The target was a bacterial DUF2849 domain-containing protein.

Target sequence: MNTKATKKLVREGDLVAEVEVNLVEAEGGWAPYLSRDDANKLDDVRDALRAGDVKRASTLASRVYRLTPVTA

Starting minibinder: SKKKELKKLLLKISKSSRNRRRVKELIKRISEKKAKKMLKVFKKHYEEGLASKEKLELAFINFKYDPNFDFESFLN

Predicted starting complex, target first:
């Protein structure tokens, strides 16, 4: 079974988490797909961001950003 | 509506509270047109026994996280 490392962005409000996942390569050269475990990881990150728990989000994600407007 | 029918089917397929929450979130944002296509494909595979509940869940999960995911090709 081959996997492809990639990063997914999860945004809640002004926070964005960068989450590393390993997409599973389908038989016959179809587009890679998200495993159940990685989907659960993305949901856990989203839940942490939604709760404002930046510490937990940072534990699960590779990086967490706080967005600020450039100018009005 | 097709969104209500799709919601009912996806909730019947879902095994966990996490997937039931994913269903509710998808239904809020999915267009009626895409819901019609998804219902047709998922209903056929479910009622005719062409895909397991586990595979149907995986296809749904991927579509939730990627609106361009081709669930029809994945299930065939």
């Amino acid at each position: 079974m081959n996997t492809k490392a990639t990063k997914k962005l999860v945004r809640e409000g002004d926070l964005v988490a960068e989450v590393e996942v390993n997409l599973v390569e389908a038989e016959g050269g179809w587009a890679p797909y998200l495993s159940r475990d990685d989907a659960n990881k993305l949901d856990d990150v989203r839940d942490a961001l939604r709760a404002g728990d930046v510490k937990r989000a940072s534990t699960l994600a590779s990086r967490v950003y706080r967005l600020t407007p450039v100018t009005a | 509506s097709k969104k209500k029918e799709l919601k009912k089917l996806l909730l019947k397929i879902s095994k966990s509270s996490r997937n039931r929450r994913r269903v509710k979130e998808l239904i809020k944002r999915i267009s009626e047109k895409k819901a019609k296509k998804m219902l047709k494909v998922f209903k056929k595979h479910y009622e005719e026994g062409l895909a397991s509940k586990e595979k149907l869940e995986l296809a749904f999960i991927n579509f939730k996280y990627d609106p361009n995911f081709d669930f029809e090709s994945f299930l065939n």

Every structure and binding effect described here was computed rather than measured.

## Mutant 1

The first replacements were R18A, R22Y, L58F and K64M. On binder helix 2, R18 and R22 hydrogen-bonded to target N40 and paired with D44 and D43, respectively. On helix 4, L58 lay against target Y33, and K64 sat near the similarly charged target R46.

In our computational screen, this set was predicted to weaken binding sharply. No reliable pose emerged, perhaps because losing both arginines outweighed any relief from charge repulsion. The starting design remained the running best.

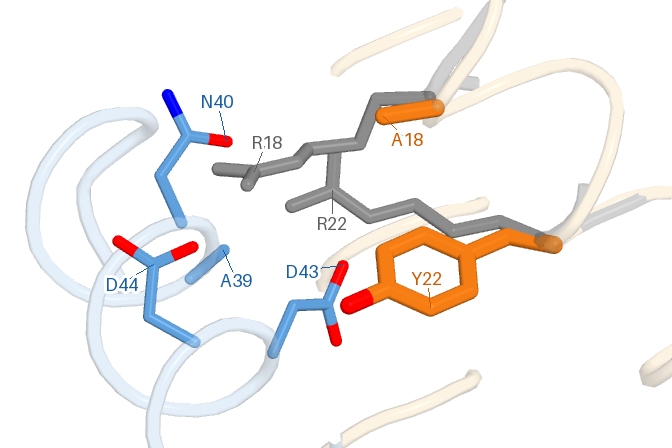
R22Y and R18A laid onto the earlier pose near target N40, D43 and D44, with old side chains gray, new ones orange and target residues blue. Dashes in these pictures mark polar contacts in a single prediction; some don't hold up in repeat predictions, and the text doesn't count them.

## Mutant 2

Next came R18Y, E54Y, N62I and Y65W. Besides R18, these involved three helix 4 residues: E54 made a backbone hydrogen bond to target R36, N62 bonded to the backbone of target L34, and Y65 touched target L34, L42, D43 and R46.

Introducing them was predicted to lower binding greatly, and the binder could not be placed with confidence. One possible cause is that isoleucine lacks asparagine's hydrogen-bonding amide.

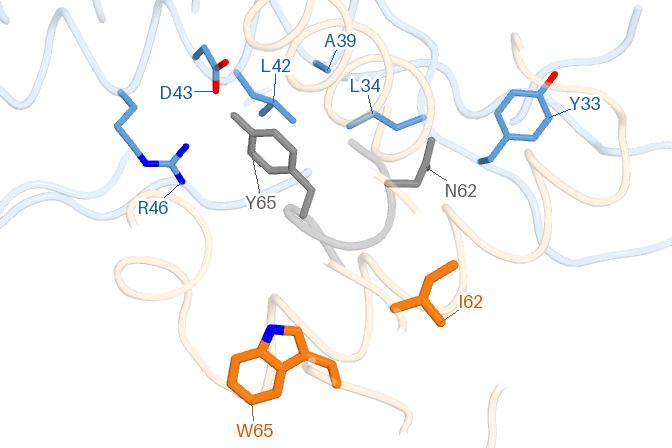
Y65W and N62I superimposed on the earlier pose, beside target Y33, L34, L42 and D43.

## Mutant 3

This mutant combined E57T, N62D, F74W and N76D. E57 formed a salt bridge with target R36, N62 and F74 leaned on target Y33, and N76 grazed target W30.

I'd call this set a heavy predicted loser for binding. It gave no dependable complex, but giving up a salt bridge and placing a charge against the target backbone could both have hurt.

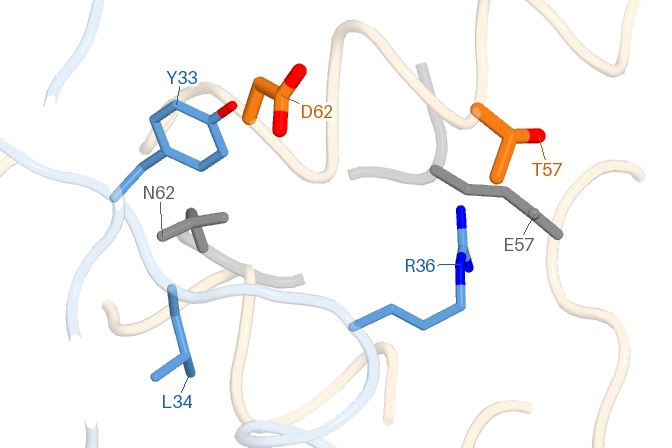
N62D and E57T laid onto the earlier pose, with target Y33, L34 and R36.

## Mutant 4

Y65H, F69W and S73P changed helix 4 and the tail beyond it. Y65 hydrogen-bonded to target D43 and R46, F69 rested on target Y33, and S73 brushed target W30.

In our screen, the trio was predicted to strengthen binding, and it became the running best. W69 kept the Y33 contact and added a hydrogen bond to the backbone of target P32. H65 still packed against target L34 and L42 but lacked tyrosine's hydrogen bonds, and binder R22 lost its bond to target A39. Tryptophan's ring NH, absent in phenylalanine, may explain the gain, though it was not tested alone.

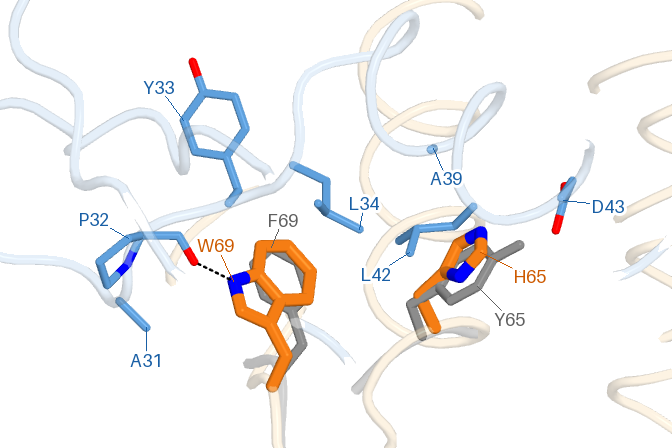
Y65H and F69W among target P32, Y33, L34 and L42.

## Mutant 5

N62K and W69L replaced two residues that flanked target Y33 and bonded to the target backbone, at L34 and P32 respectively.

Introducing the pair was expected to lower binding steeply. No convincing pose was found. Leucine cannot supply tryptophan's side-chain hydrogen bond, and lysine was probably too long to stand in for asparagine.

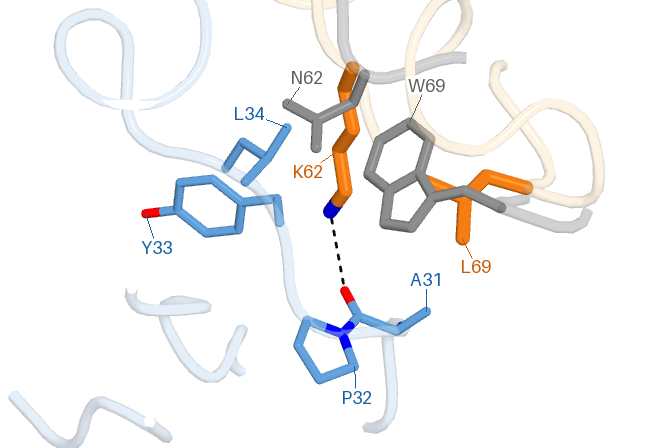
N62K and W69L along target A31, P32, Y33 and L34.

## Mutant 6

P73S restored the original serine, while F74G removed an aromatic ring. P73 had only skimmed target W30, whereas F74 lay against both W30 and Y33.

I'd call this pair a predicted winner for binding, and it became the running best. S73 hydrogen-bonded to the backbone of target G29. G74 made little contact, but binder K55, L58 and A59 now packed against target W30. Removing the phenylalanine may have let that tryptophan settle against helix 4, so a residue that makes contacts can still be in the way.

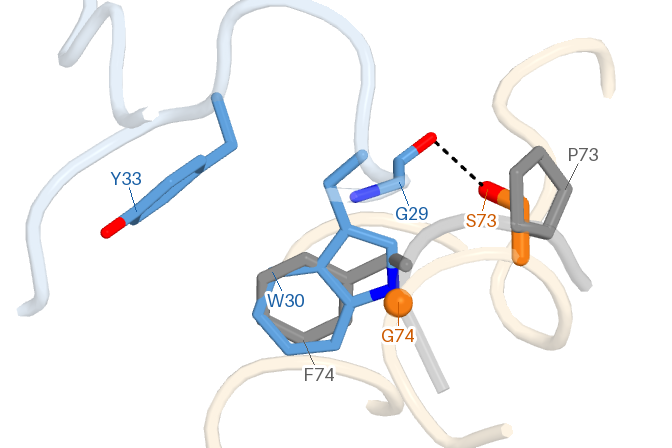
F74G and P73S beside target G29, W30 and Y33.

## Mutant 7

Here the replacements were R22Q, L58Q, N62H and W69Y. R22 engaged target N40 and D43, L58 touched target W30, Y33 and R36, and N62 and W69 bonded to the target loop's backbone.

Our screen predicted much weaker binding, with no trustworthy pose. Removing a positive charge and making a hydrophobic contact polar may have undermined both binding helices at once.

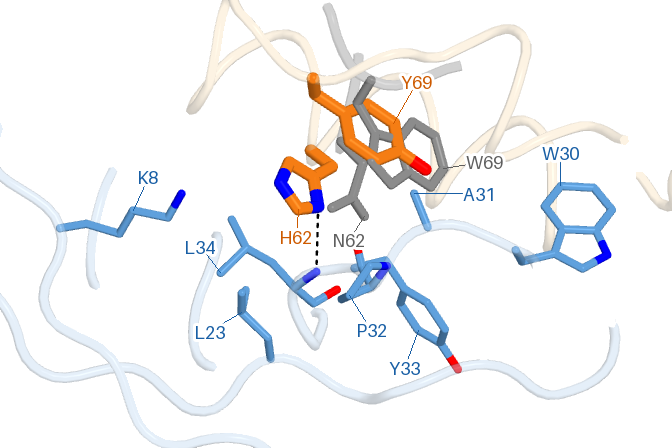
N62H and W69Y near the target loop from W30 to L34.

## Mutant 8

This mutant carried V23I, G49K, E54D and K64Y. Of the old residues, only E54 had a steady contact in the running best, its backbone hydrogen bond to target R36.

Introducing these four was predicted to raise binding, and they were carried into the running best. D54 kept the backbone bond, I23 and K49 made no lasting contact, and Y64 lightly touched target D43 and R46. Elsewhere, binder R18 gained a salt bridge to target D43, and H65 gained packing and a hydrogen bond with target A39. The interface may have settled more snugly, but the contacts don't reveal which replacement was responsible.

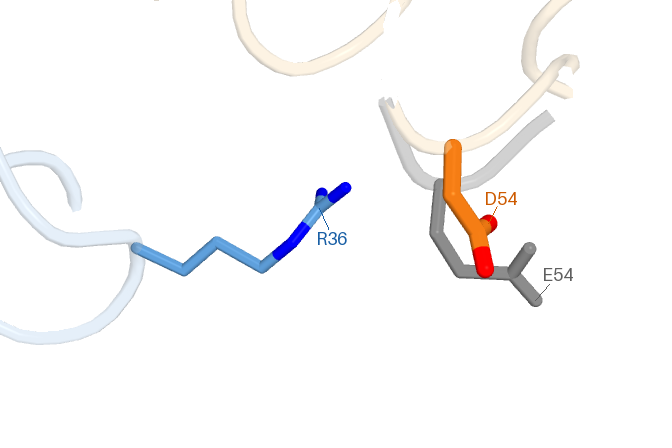
E54D next to target R36.

## Mutant 9

R22N, L58F, H65E and W69M followed. R22 paired with target D43, while L58 and W69 covered target W30 and Y33. H65 nestled among target L34, A39 and L42 and hydrogen-bonded to D43.

I'd call this combination a predicted loser by a wide margin. Its placement was uncertain, but a glutamate near target D43 would probably be repelled, especially with R22 gone.

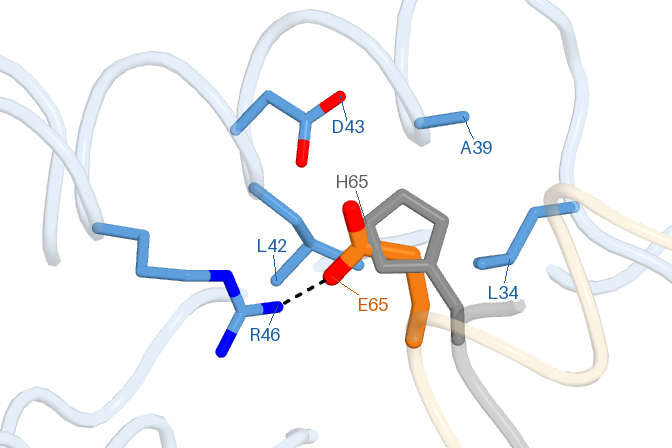
H65E among target L34, A39, L42, D43 and R46.

## Mutant 10

E57Y, L58W, D70F and G74W added four aromatic side chains. E57 had paired with target R36, L58 had packed against target W30 and Y33, and D70 and G74 had made only glancing contact with W30.

In the screen, these were predicted to weaken binding severely, and no credible pose remained. The rings may have crowded W30, and tyrosine could not preserve the salt bridge.

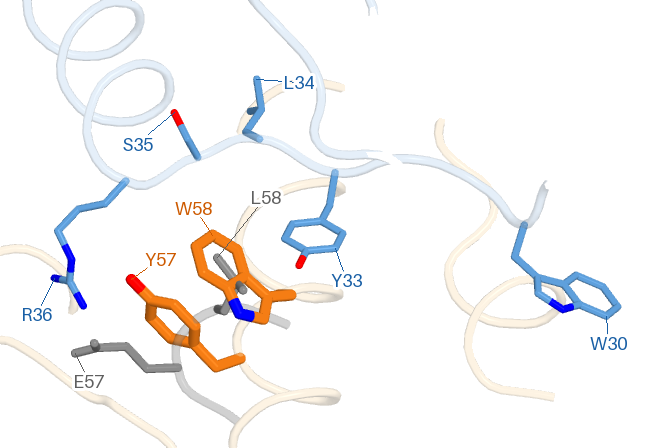
L58W and E57Y facing target W30, Y33 and R36.

## Mutant 11

The next set was A59S, I61L, D66E and S73T. A59 packed against target W30, and S73 bonded to target G29. I61 just reached target R36 and A39, as D66 did target K8.

Introducing them was predicted to lower binding. S59 and L61 packed more extensively, but T73 lost the G29 bond and the binder shifted. Its R18 and R21 lost their salt bridges to target D43, D44 and D47, which the extra packing apparently could not repay.

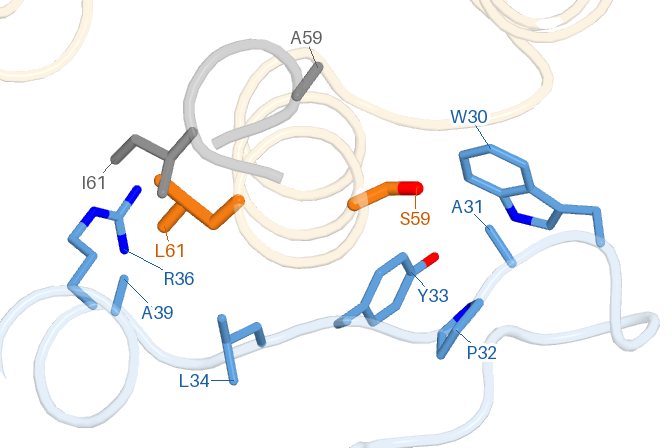
I61L and A59S with target W30, Y33, L34, R36 and A39.

## Mutant 12

This mutant combined R18H, R21H, E25K and L58F. R18 paired with target D43 and D44, R21 with target D47, and E25 with target R50. L58 sat against target W30 and Y33.

I'd call this one a major loser for predicted binding. F58 kept leucine's partners, but the original salt bridges at the other three positions vanished. H18 merely packed against target D43, H21 bonded to target R50, and K25 found target E12. Histidine, shorter and mostly neutral, probably suited the acidic surface less well than arginine.

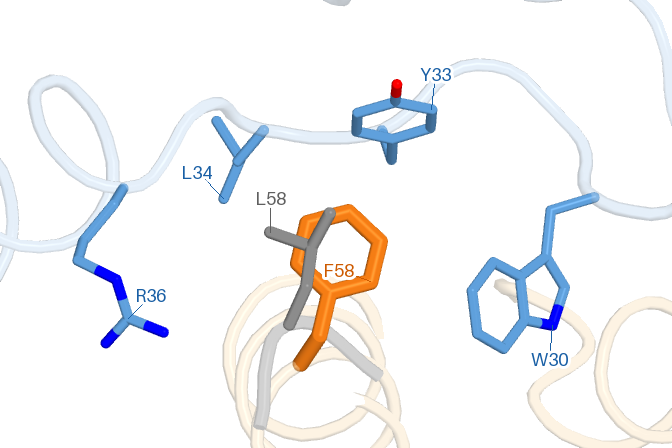
L58F beside target W30, Y33, L34 and R36.

## Mutant 13

R18K and N62S preserved charge and polarity. R18 had bridged target D43 and D44, while N62 had packed against target Y33 and L34 and bonded to the latter's backbone.

Our screen predicted that the pair would weaken binding substantially. K18 touched target N40 but formed neither salt bridge. S62 kept the hydrogen bond but lost its packing against L34, and binder L58 and F71 lost contacts with target W30. Shape seemed to matter alongside chemistry, although the two effects could not be separated.

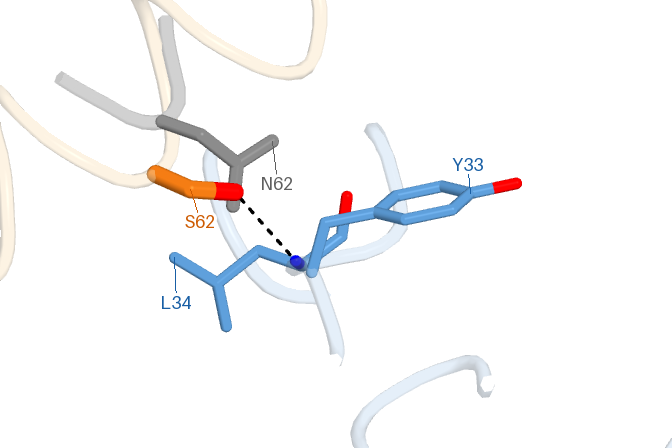
N62S against target Y33 and L34.

## Mutant 14

R18Y, L58Y, Y64Q and H65W came together. R18 held target D43 and D44, L58 met target W30 and Y33, Y64 brushed target D43 and R46, and H65 fitted among target L34, A39 and L42.

Introducing this set was expected to lower binding drastically. No reliable complex was available to explain why, but lost salt bridges and oversized rings at positions 58 and 65 are plausible causes.

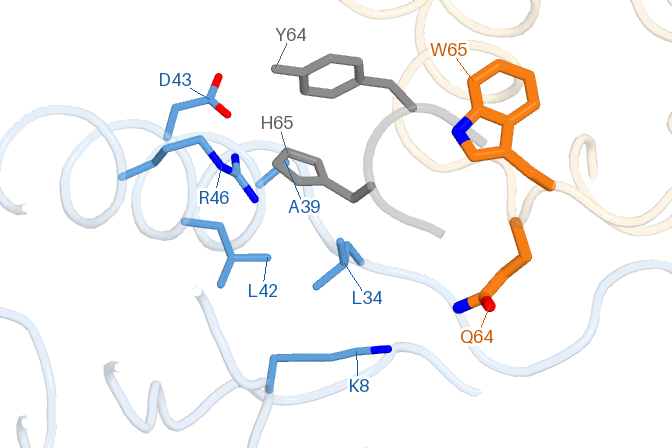
H65W and Y64Q laid onto the earlier pose, near target L34, A39, L42, D43 and R46.

## Mutant 15

This mutant contained R18L, L58K, Y64T and F71S. R18, L58 and Y64 had the contacts just described, and the backbone of F71 hydrogen-bonded to target W30.

I'd call these replacements a big predicted loser, and the pose was left unresolved. Leucine facing aspartates and lysine replacing a hydrophobic contact probably mismatched both surfaces.

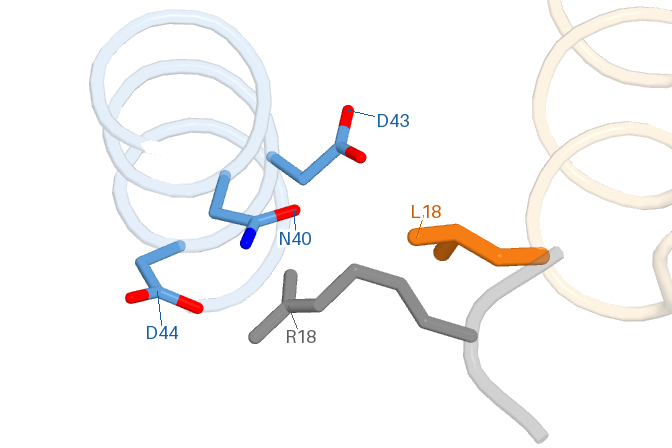
R18L opposite target N40, D43 and D44.

## Mutant 16

R18H was paired with D54L. R18 touched target N40 and bridged D43 and D44, while D54 made a backbone hydrogen bond to target R36.

In our screen, the pair was predicted to weaken binding. H18 kept the N40 contact and hydrogen-bonded to D44 but formed no salt bridge, and L54 made no stable contact. Either loss could have contributed.

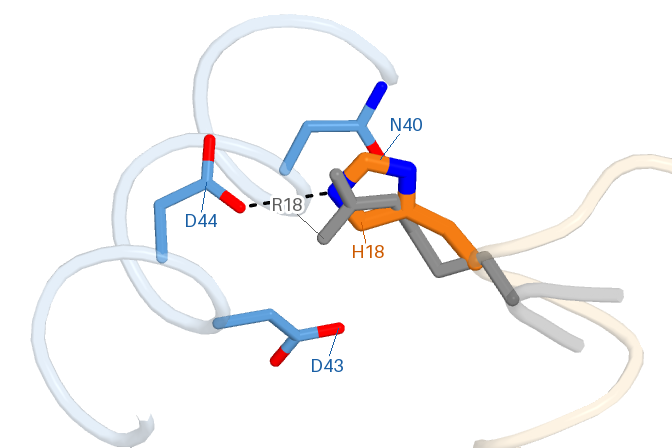
R18H beside target N40, D43 and D44.

## What the predictions favor

Mutant 8 was the overall best, with a confidently modelled interface and far better predicted binding than the start. It carried V23I, G49K, E54D, K64Y, Y65H, F69W and F74G.

Final sequence: SKKKELKKLLLKISKSSRNRRRIKELIKRISEKKAKKMLKVFKKHYEEKLASKDKLELAFINFYHDPNWDFESGLN

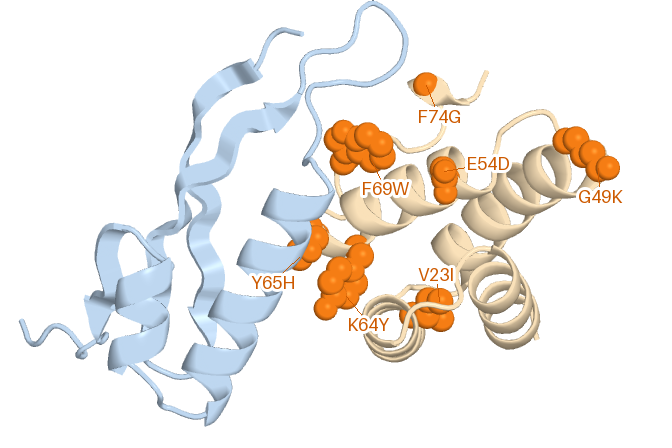
The final complex, with the target pale blue, the binder pale orange and side chains that differ from the start as orange spheres.

Because replacements always came in groups, preferences at single positions are inferences. Against the target's acidic helix, the predictions favor arginines at binder positions 18, 21 and 22, reaching target D43, D44 and D47. Binder glutamates 25 and 57 complement target R50 and R36.

Along the target loop from G29 to L34, they favor close packing combined with hydrogen bonds to the backbone. Binder N62 and W69 provide both, and S73 adds a bond. Compact L58 and A59 accommodate target W30, with G74 apparently leaving it room, while H65 spans the target's loop and helix.

The predictions argue against giving up the arginines, even for lysine at 18, replacing N62 or W69, putting aromatic or polar residues at 58, or placing an acid or tryptophan at 65. Above all, they favor packing around target W30 and Y33 that leaves the salt bridges intact.